The target is a GCN5-related N-acetyltransferase from Pseudopedobacter. Its site combines a β-strand near the N-terminus with neighbouring strand and helix surfaces that carry aromatic and acidic side chains.

Target sequence: MSAAIYLRELSIEDAEILYKWRNEPEIWVFTKFRPLTEVTLETETKWLKKVLNNKNEYRFAICLSQDDKYVGNVQLLNVENGNAELHIFVGVRTLWGKGIGKAATINILDFAFYELKLESIFLEVHKENKKAKGIYNSLGFRELNRKGQEGNTFAYMELRSKSYRMNCEKLKLKKVS

Starting design, a 64-residue minibinder: MDDDDKEALKLIKKIAKILKKKADEKGYVLEVFYLLYKGKWYLYISLFDKNDPSNRKRLVIKIS

The two are predicted to dock like this:
């Protein structure tokens, strides 16, 4: 059963939850995020004010459909020349393993390819994060053999628009109303 | 989002729930993804055979 979520634009008020997640190291074990000091609400709020004005980014809150609970982030960064980088996390650890990350990834890919009409989406995934790699493989991402971060713990993956659309046929609907 | 848009979304969610059940009975998966962007709801709907998930039919609906 697919997780019942929706995406909405990330807002400055989300800092009230997000800064707490920043201070939970278990969330970030498969990421590059390593804060030197505790993140405060003030620091997170200022950061959000800065990044939410960035026109090369689309940042969304992942919310549960049932109660609108804010549970994670998914975003497209460095949107340029038909390309973007995908970043995602689920901040509520008791909700891990319930398909939320996959559902949010599909949702933002649909936005990227059908609304923004991007050519390619890239991501980095920790080589030991087998669950995330399995999800990305199932969606048509392919690992790139590219030099740049040699010997690092992260794999670099790409999904092209044409590959994504080949896995999906357009449904013809005739409107009754 | 105005009140008409809110009611339309509620109705679509109820219809989607019924259609998901009917699809499942016939061996298909119906997925609906909801995105709120710049005050508008976008619905990304896919339908696929449980045994061939790479062959998805897709519809995009914008509720303005």
């Amino acid at each position: 059963m697919s997780a019942a979520i929706y995406l909405r634009e990330l807002s400055i008020e989300d800092a009230e939850i997000l800064y707490k997640w920043r201070n939970e190291p278990e969330i970030w074990v498969f990421t590059k995020f390593r804060p030197l000091t505790e993140v405060t609400l003030e620091t997170e709020t200022k950061w959000l004010k800065k990044v939410l004005n960035n026109k090369n980014e689309y940042r969304f809150a992942i919310c549960l459909s049932q109660d609108d609970k804010y549970v994670g982030n998914v975003q497209l960064l460095n949107v340029e020349n038909g390309n973007a980088e995908l970043h995602i996390f689920v901040g509520v650890r008791t909700l891990w393993g319930k398909g939320i990350g996959k559902a949010a990834t599909i949702n933002i890919l649909d936005f990227a390819f059908y609304e923004l009409k991007l050519e390619s989406i890239f991501l980095e995934v920790h080589k030991e994060n087998k669950k995330a790699k399995g999800i990305y493989n199932s969606l048509g991402f392919r690992e790139l053999n590219r030099k740049g971060q040699e010997g690092n713990t992260f794999a670099y993956m790409e999904l092209r628009s044409k590959s994504y659309r080949m896995n999906c046929e357009k449904l013809k609907l005739k409107k009754v109303s | 989002m105005d009140d008409d848009d809110k009611e339309a979304l509620k109705l679509i969610k109820k219809i989607a729930k019924i259609l998901k059940k009917k699809a499942d009975e016939k061996g298909y998966v119906l997925e609906v993804f909801y995105l709120l962007y710049k005050g508008k709801w976008y619905l990304y709907i896919s339908l696929f055979d449980k045994n061939d998930p790479s062959n998805r039919k897709r519809l995009v609906i914008k509720i303005s």

All structures and outcomes here are computed predictions, with nothing measured at the bench. Each variant is compared with the working design, the best one so far, and replacements always refer to the binder.

## Variant 1: L36Q

L36, in the binder's first strand, pairs its backbone with target L7 and rests against target R8. Glutamine here lowers predicted affinity. The backbone bond survives, but the R8 contact goes, as does that between binder Y44 and target F111, suggesting a looser fit.

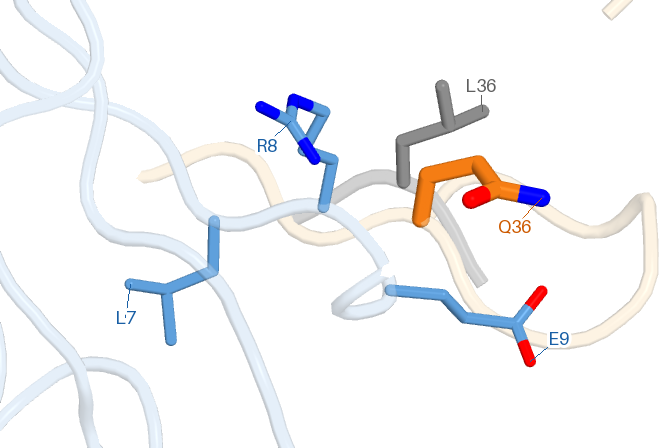
L36Q beside target L7, R8 and E9, with the old side chain gray, the new one orange and target residues blue. Dashes in these pictures mark polar contacts in a single prediction; some don't hold up in repeat predictions, and the text doesn't count them.

## Variant 2: Y44F/S54N

Second-strand Y44 lies against target D110 and F111, while loop residue S54 grazes target N167. The modelled interaction gets much stronger, and this becomes the working design. Both positions keep their partners; binder M1 and L9 now reach target Y6, and binder Y42 hydrogen-bonds to target E115. Shedding a hydroxyl may suit the surface around F111, though neither replacement is tested alone.

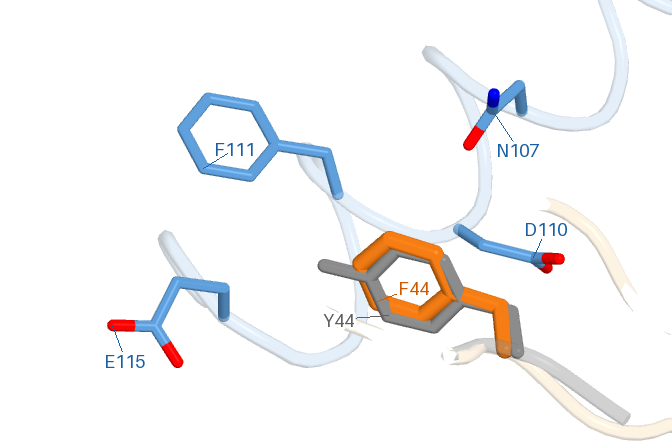
Y44F with target N107, D110, F111 and E115.

## Variant 3: F44E/N54P

Binder F44 covers target D110 and F111, and binder N54 only brushes target N167. Predicted binding is far weaker with this pair, and the binder cannot be placed reliably. Glutamate beside acidic D110 is a plausible cause, but proline could also distort the loop.

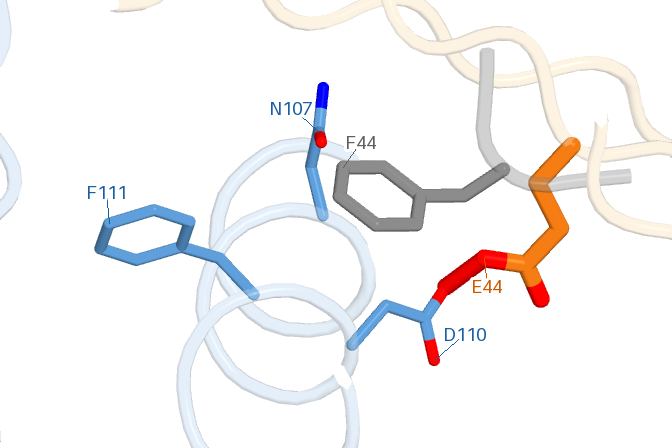
F44E with target N107, D110 and F111.

## Variant 4: L35F/R58E

First-strand L35 nestles among target L7, F60 and F111. Third-strand R58 forms a salt bridge with target D110 and touches target Y114 and C168. The variant is a much poorer predicted binder, with no dependable binding arrangement. Phenylalanine may crowd the hydrophobic patch, glutamate may repel D110, or both.

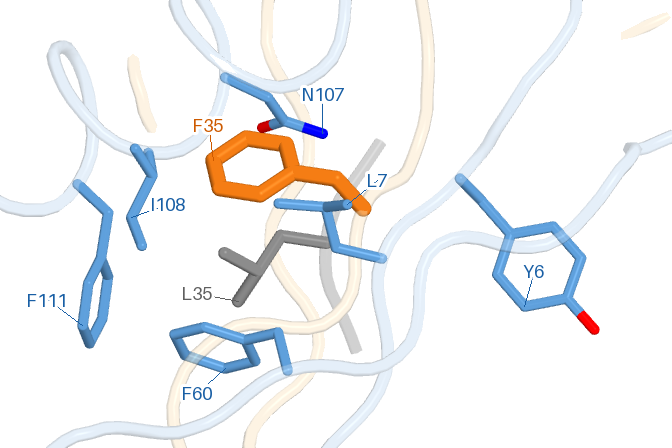
L35F laid onto the earlier design's pose, near target L7, F60 and F111.

## Variant 5: L9R

L9, in the binder's helix, leans on target Y6. Arginine is expected to reduce affinity sharply. It keeps that contact and adds a salt bridge to target D68, but the binder moves: its M1 and W41 leave Y6, and its N55 leaves target L171. The new charge pair apparently cannot repay the lost packing.

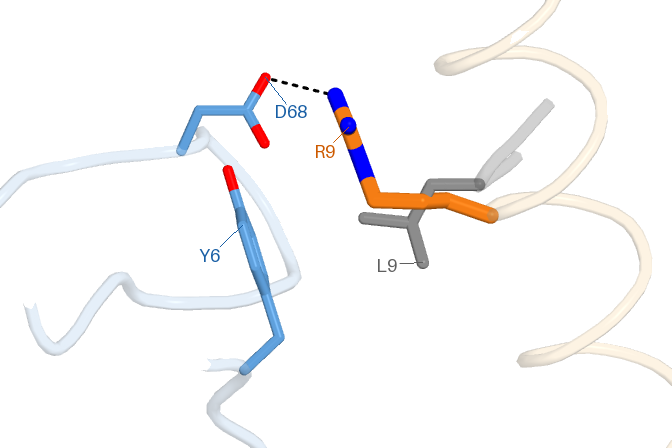
L9R with target Y6 and D68.

## Variant 6: L36M

Binder L36 holds the backbone of target L7 and lies along target R8. With methionine, the modelled interaction gets weaker. Both contacts persist, and only the one between binder N55 and target L171 disappears, so the contacts offer little explanation.

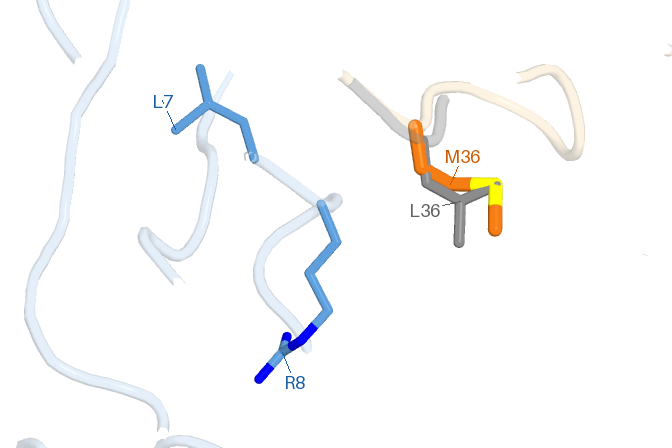
L36M with target L7 and R8.

## Variant 7: G27A/L36I

Binder loop residue G27 has no lasting target contact, whereas L36 meets target L7 and R8. Predicted affinity is much lower. Isoleucine keeps the backbone bond but trades R8 for target Y6. The binder shifts, bringing its Y42 onto target F111 while losing other contacts with target Y6 and L171. Branching close to the backbone may fit poorly at 36, although alanine could also strain the loop.

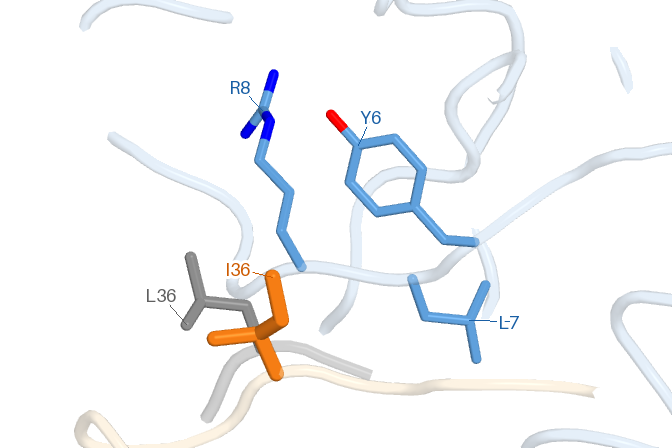
L36I with target Y6, L7 and R8.

## Variant 8: N54H/N55F

In a binder loop, N54 skims target N167 and N55 touches target L171. Replacing both makes predicted binding far weaker. H54 takes over L171, F55 reaches target K175, and the binder changes position. The bulkier rings may draw it out of a more favorable fit.

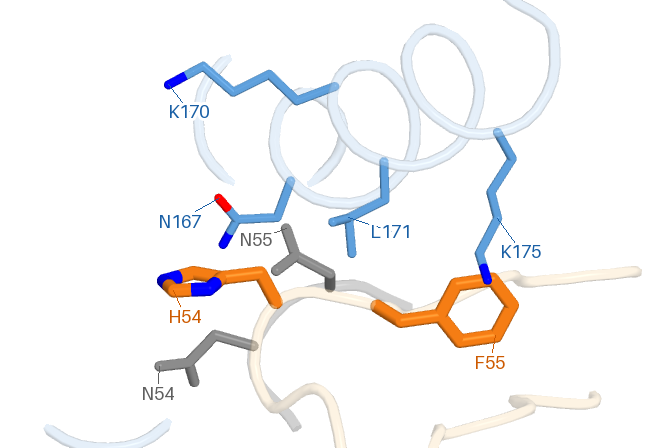
N54H/N55F with target N167, K170, L171 and K175.

## Variant 9: L36Q

Glutamine again replaces the leucine facing target L7 and R8, now in a design carrying Y44F/S54N. The result is a poorer predicted binder. Q36 retains both partners this time, but the pose changes and binder M1 and L9 part from target Y6. Leucine's shape may help seat the strand, since hydrophobic methionine also falls short.

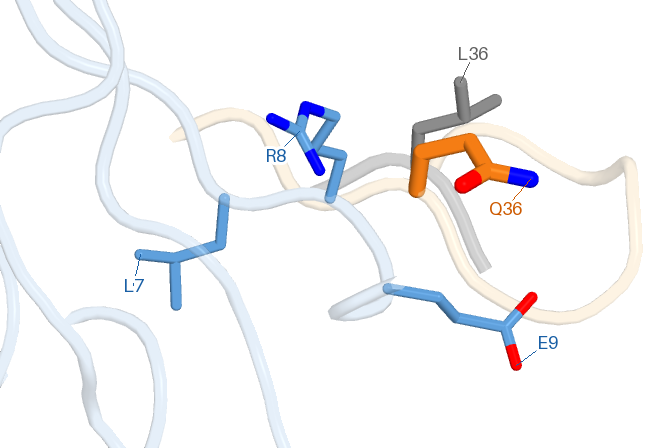
L36Q with target L7, R8 and E9.

## Variant 10: M1Q/Y37S

The binder's N-terminal M1 touches target Y6, and its first-strand Y37 spans target E9, Y58, F60 and F111. The modelled interaction gets much weaker. Q1 has no steady partner, and S37 hydrogen-bonds to E9 but misses Y58. The binder shifts, shedding further Y6 contacts and placing its R56 near like-charged target K102. Removing a ring from the aromatic cluster probably hurts, though M1Q may contribute.

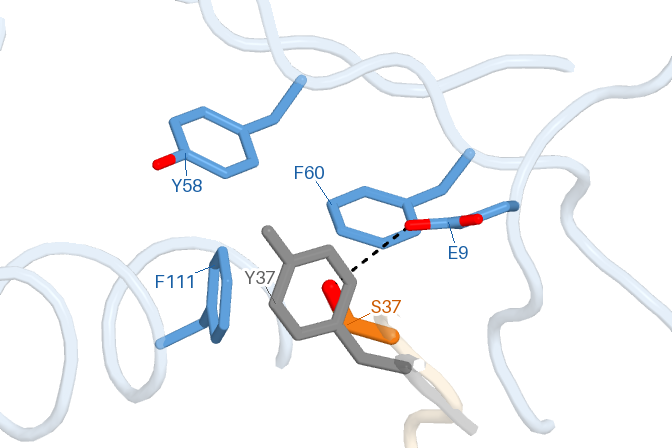
Y37S with target E9, Y58, F60 and F111.

## Variant 11: K13R

K13, on the binder's helix, rests against target loop residue S65. Predicted affinity is lower with arginine. It hydrogen-bonds to S65, but the binder moves, separating its L9 from target Y6 and its N55 from target L171. Accommodating the larger charged group seems to cost packing elsewhere.

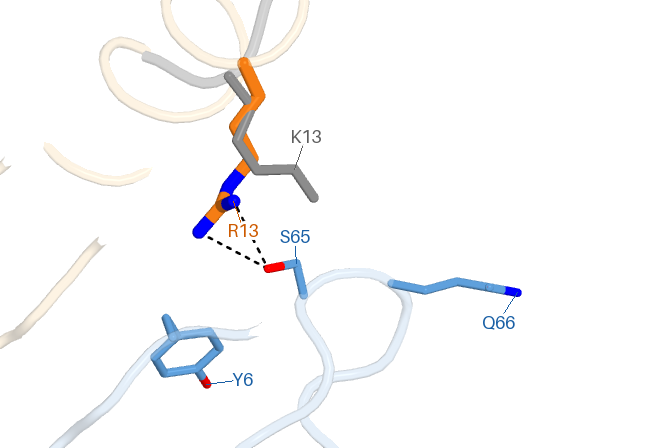
K13R with target Y6, S65 and Q66.

## Variant 12: R58K

Binder R58 pairs its charge with target D110 and lies against target Y114 and C168. Lysine is expected to enhance affinity, and it joins the working design. The salt bridge and both packing partners remain, so the contacts do not explain the gain. The slimmer side chain may simply fit more easily.

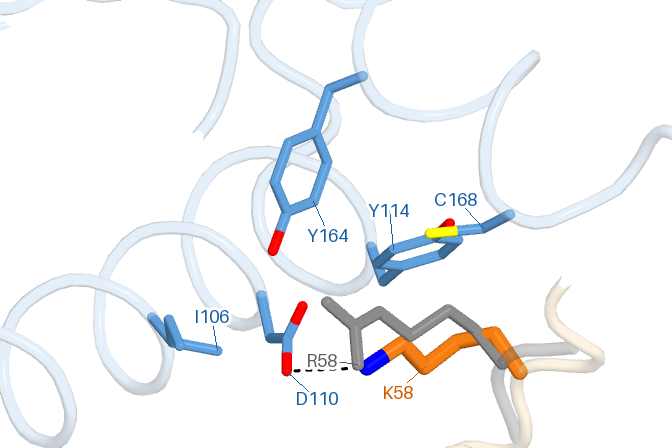
R58K with target D110, Y114 and C168.

## Variant 13: Y37H/V60H

Binder Y37 contacts target E9, Y58, F60 and F111, while third-strand V60 touches target Y114. Two histidines make predicted binding weaker. H60 keeps Y114, and H37 hydrogen-bonds to E9 but loses target F60 as the pose shifts. A smaller, more polar ring may cover the cluster less well, though the two effects cannot be separated.

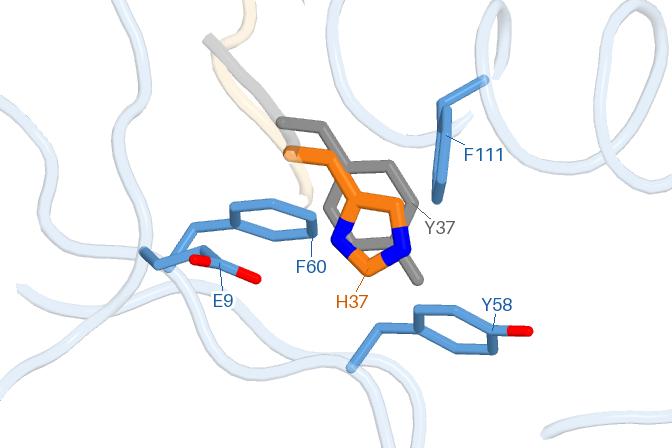
Y37H with target E9, Y58, F60 and F111.

## Variant 14: F33Y/I63V

First-strand F33 sits on target helix residues A103, I106 and N107; third-strand I63 has no regular target partner. Predicted affinity is essentially unchanged, and the working design stays. Y33 keeps the same neighbours, and binder K57 picks up target L171. There appears to be room for the hydroxyl.

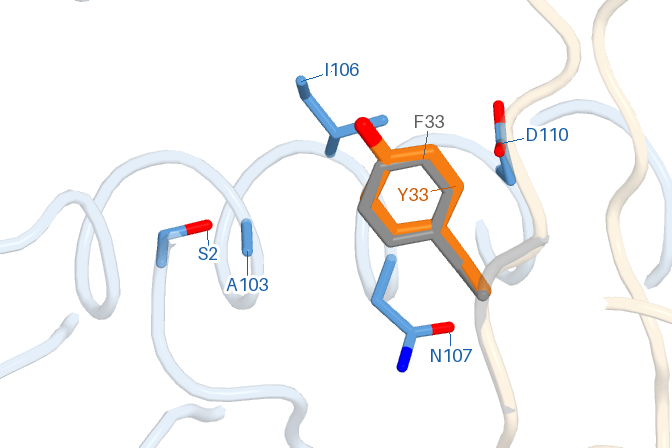
F33Y with target A103, I106 and N107.

## Variant 15: Y37K/K38L

Binder Y37 lies across target E9 and the aromatic cluster, and the adjoining loop residue K38 bonds to E9 through its backbone. This pair is expected to reduce affinity. L38 preserves that bond, K37 forms a salt bridge with E9, and binder L36 gains a backbone bond to it too. However, K37 misses target F60, suggesting that ring packing outweighs these polar gains, although K38L may share the blame.

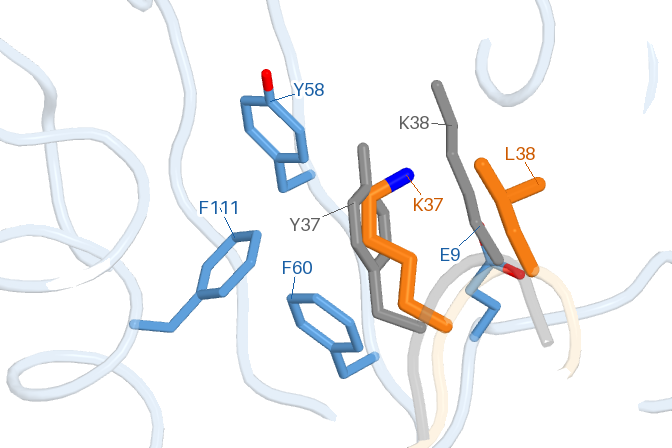
Y37K/K38L with target E9, Y58, F60 and F111.

## Variant 16: F33Y/V60Y

Binder F33 meets target A103, I106 and N107, and binder V60 meets target Y114. The modelled interaction stays about as strong, so neither tyrosine is kept. Y33 adds target S2, while Y60 hydrogen-bonds to target E115 and the backbone of Y114. These bonds may do little more than replace bonds to water.

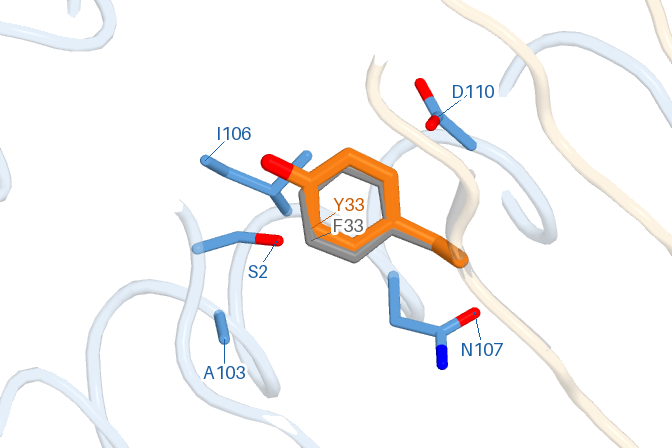
F33Y with target S2, A103, I106 and N107.

## Variant 17: Y37F/N55L

Binder Y37 rests on target E9, Y58, F60 and F111, and loop residue N55 now only grazes target N167 and L171. Predicted binding is about the same, and the pair is not carried forward. F37 retains all of tyrosine's partners, while L55 touches target E169. The ring at 37 seems to matter more than its hydroxyl.

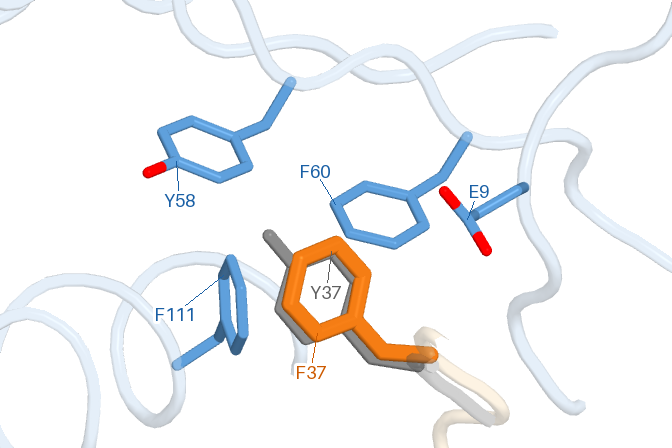
Y37F with target E9, Y58, F60 and F111.

## The resulting design

The best design carries Y44F/S54N/R58K. It is a far better predicted binder than the start, with a confidently modelled interface.

Final sequence: MDDDDKEALKLIKKIAKILKKKADEKGYVLEVFYLLYKGKWYLFISLFDKNDPNNRKKLVIKIS

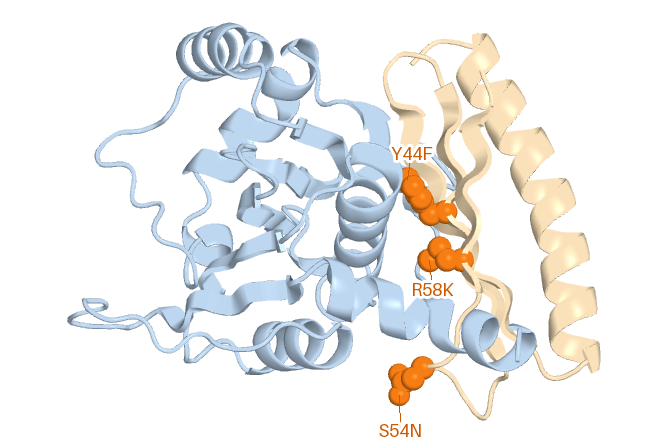
The final complex, with the target pale blue, the binder pale orange and side chains that differ from the start as orange spheres.

## What this target wants

The predictions favor a binder strand whose Y34 and L36 pair with the backbone of target L7, supported by hydrophobic side chains. Binder position 33 accepts phenylalanine or tyrosine against the target helix. L35 and a phenylalanine or tyrosine at 37 cover the patch around target F60 and F111. At 36, leucine fares better than glutamine or methionine.

On the binder's other strands, the favored combination places phenylalanine at 44 against target D110 and F111, lysine at 58 beside D110, and Y42 and K62 at target E115. Valine at 60 appears sufficient for target Y114. Binder M1, L9, Y34 and W41 gather around target Y6.

The predictions argue against variants with acidic residues near target D110, extra bulk at binder 35, small or charged residues at 37, or rings at both 54 and 55, although each of these lessons comes from paired replacements. They also disfavor gaining a hydrogen bond or salt bridge at the expense of packing on target Y6 or F60.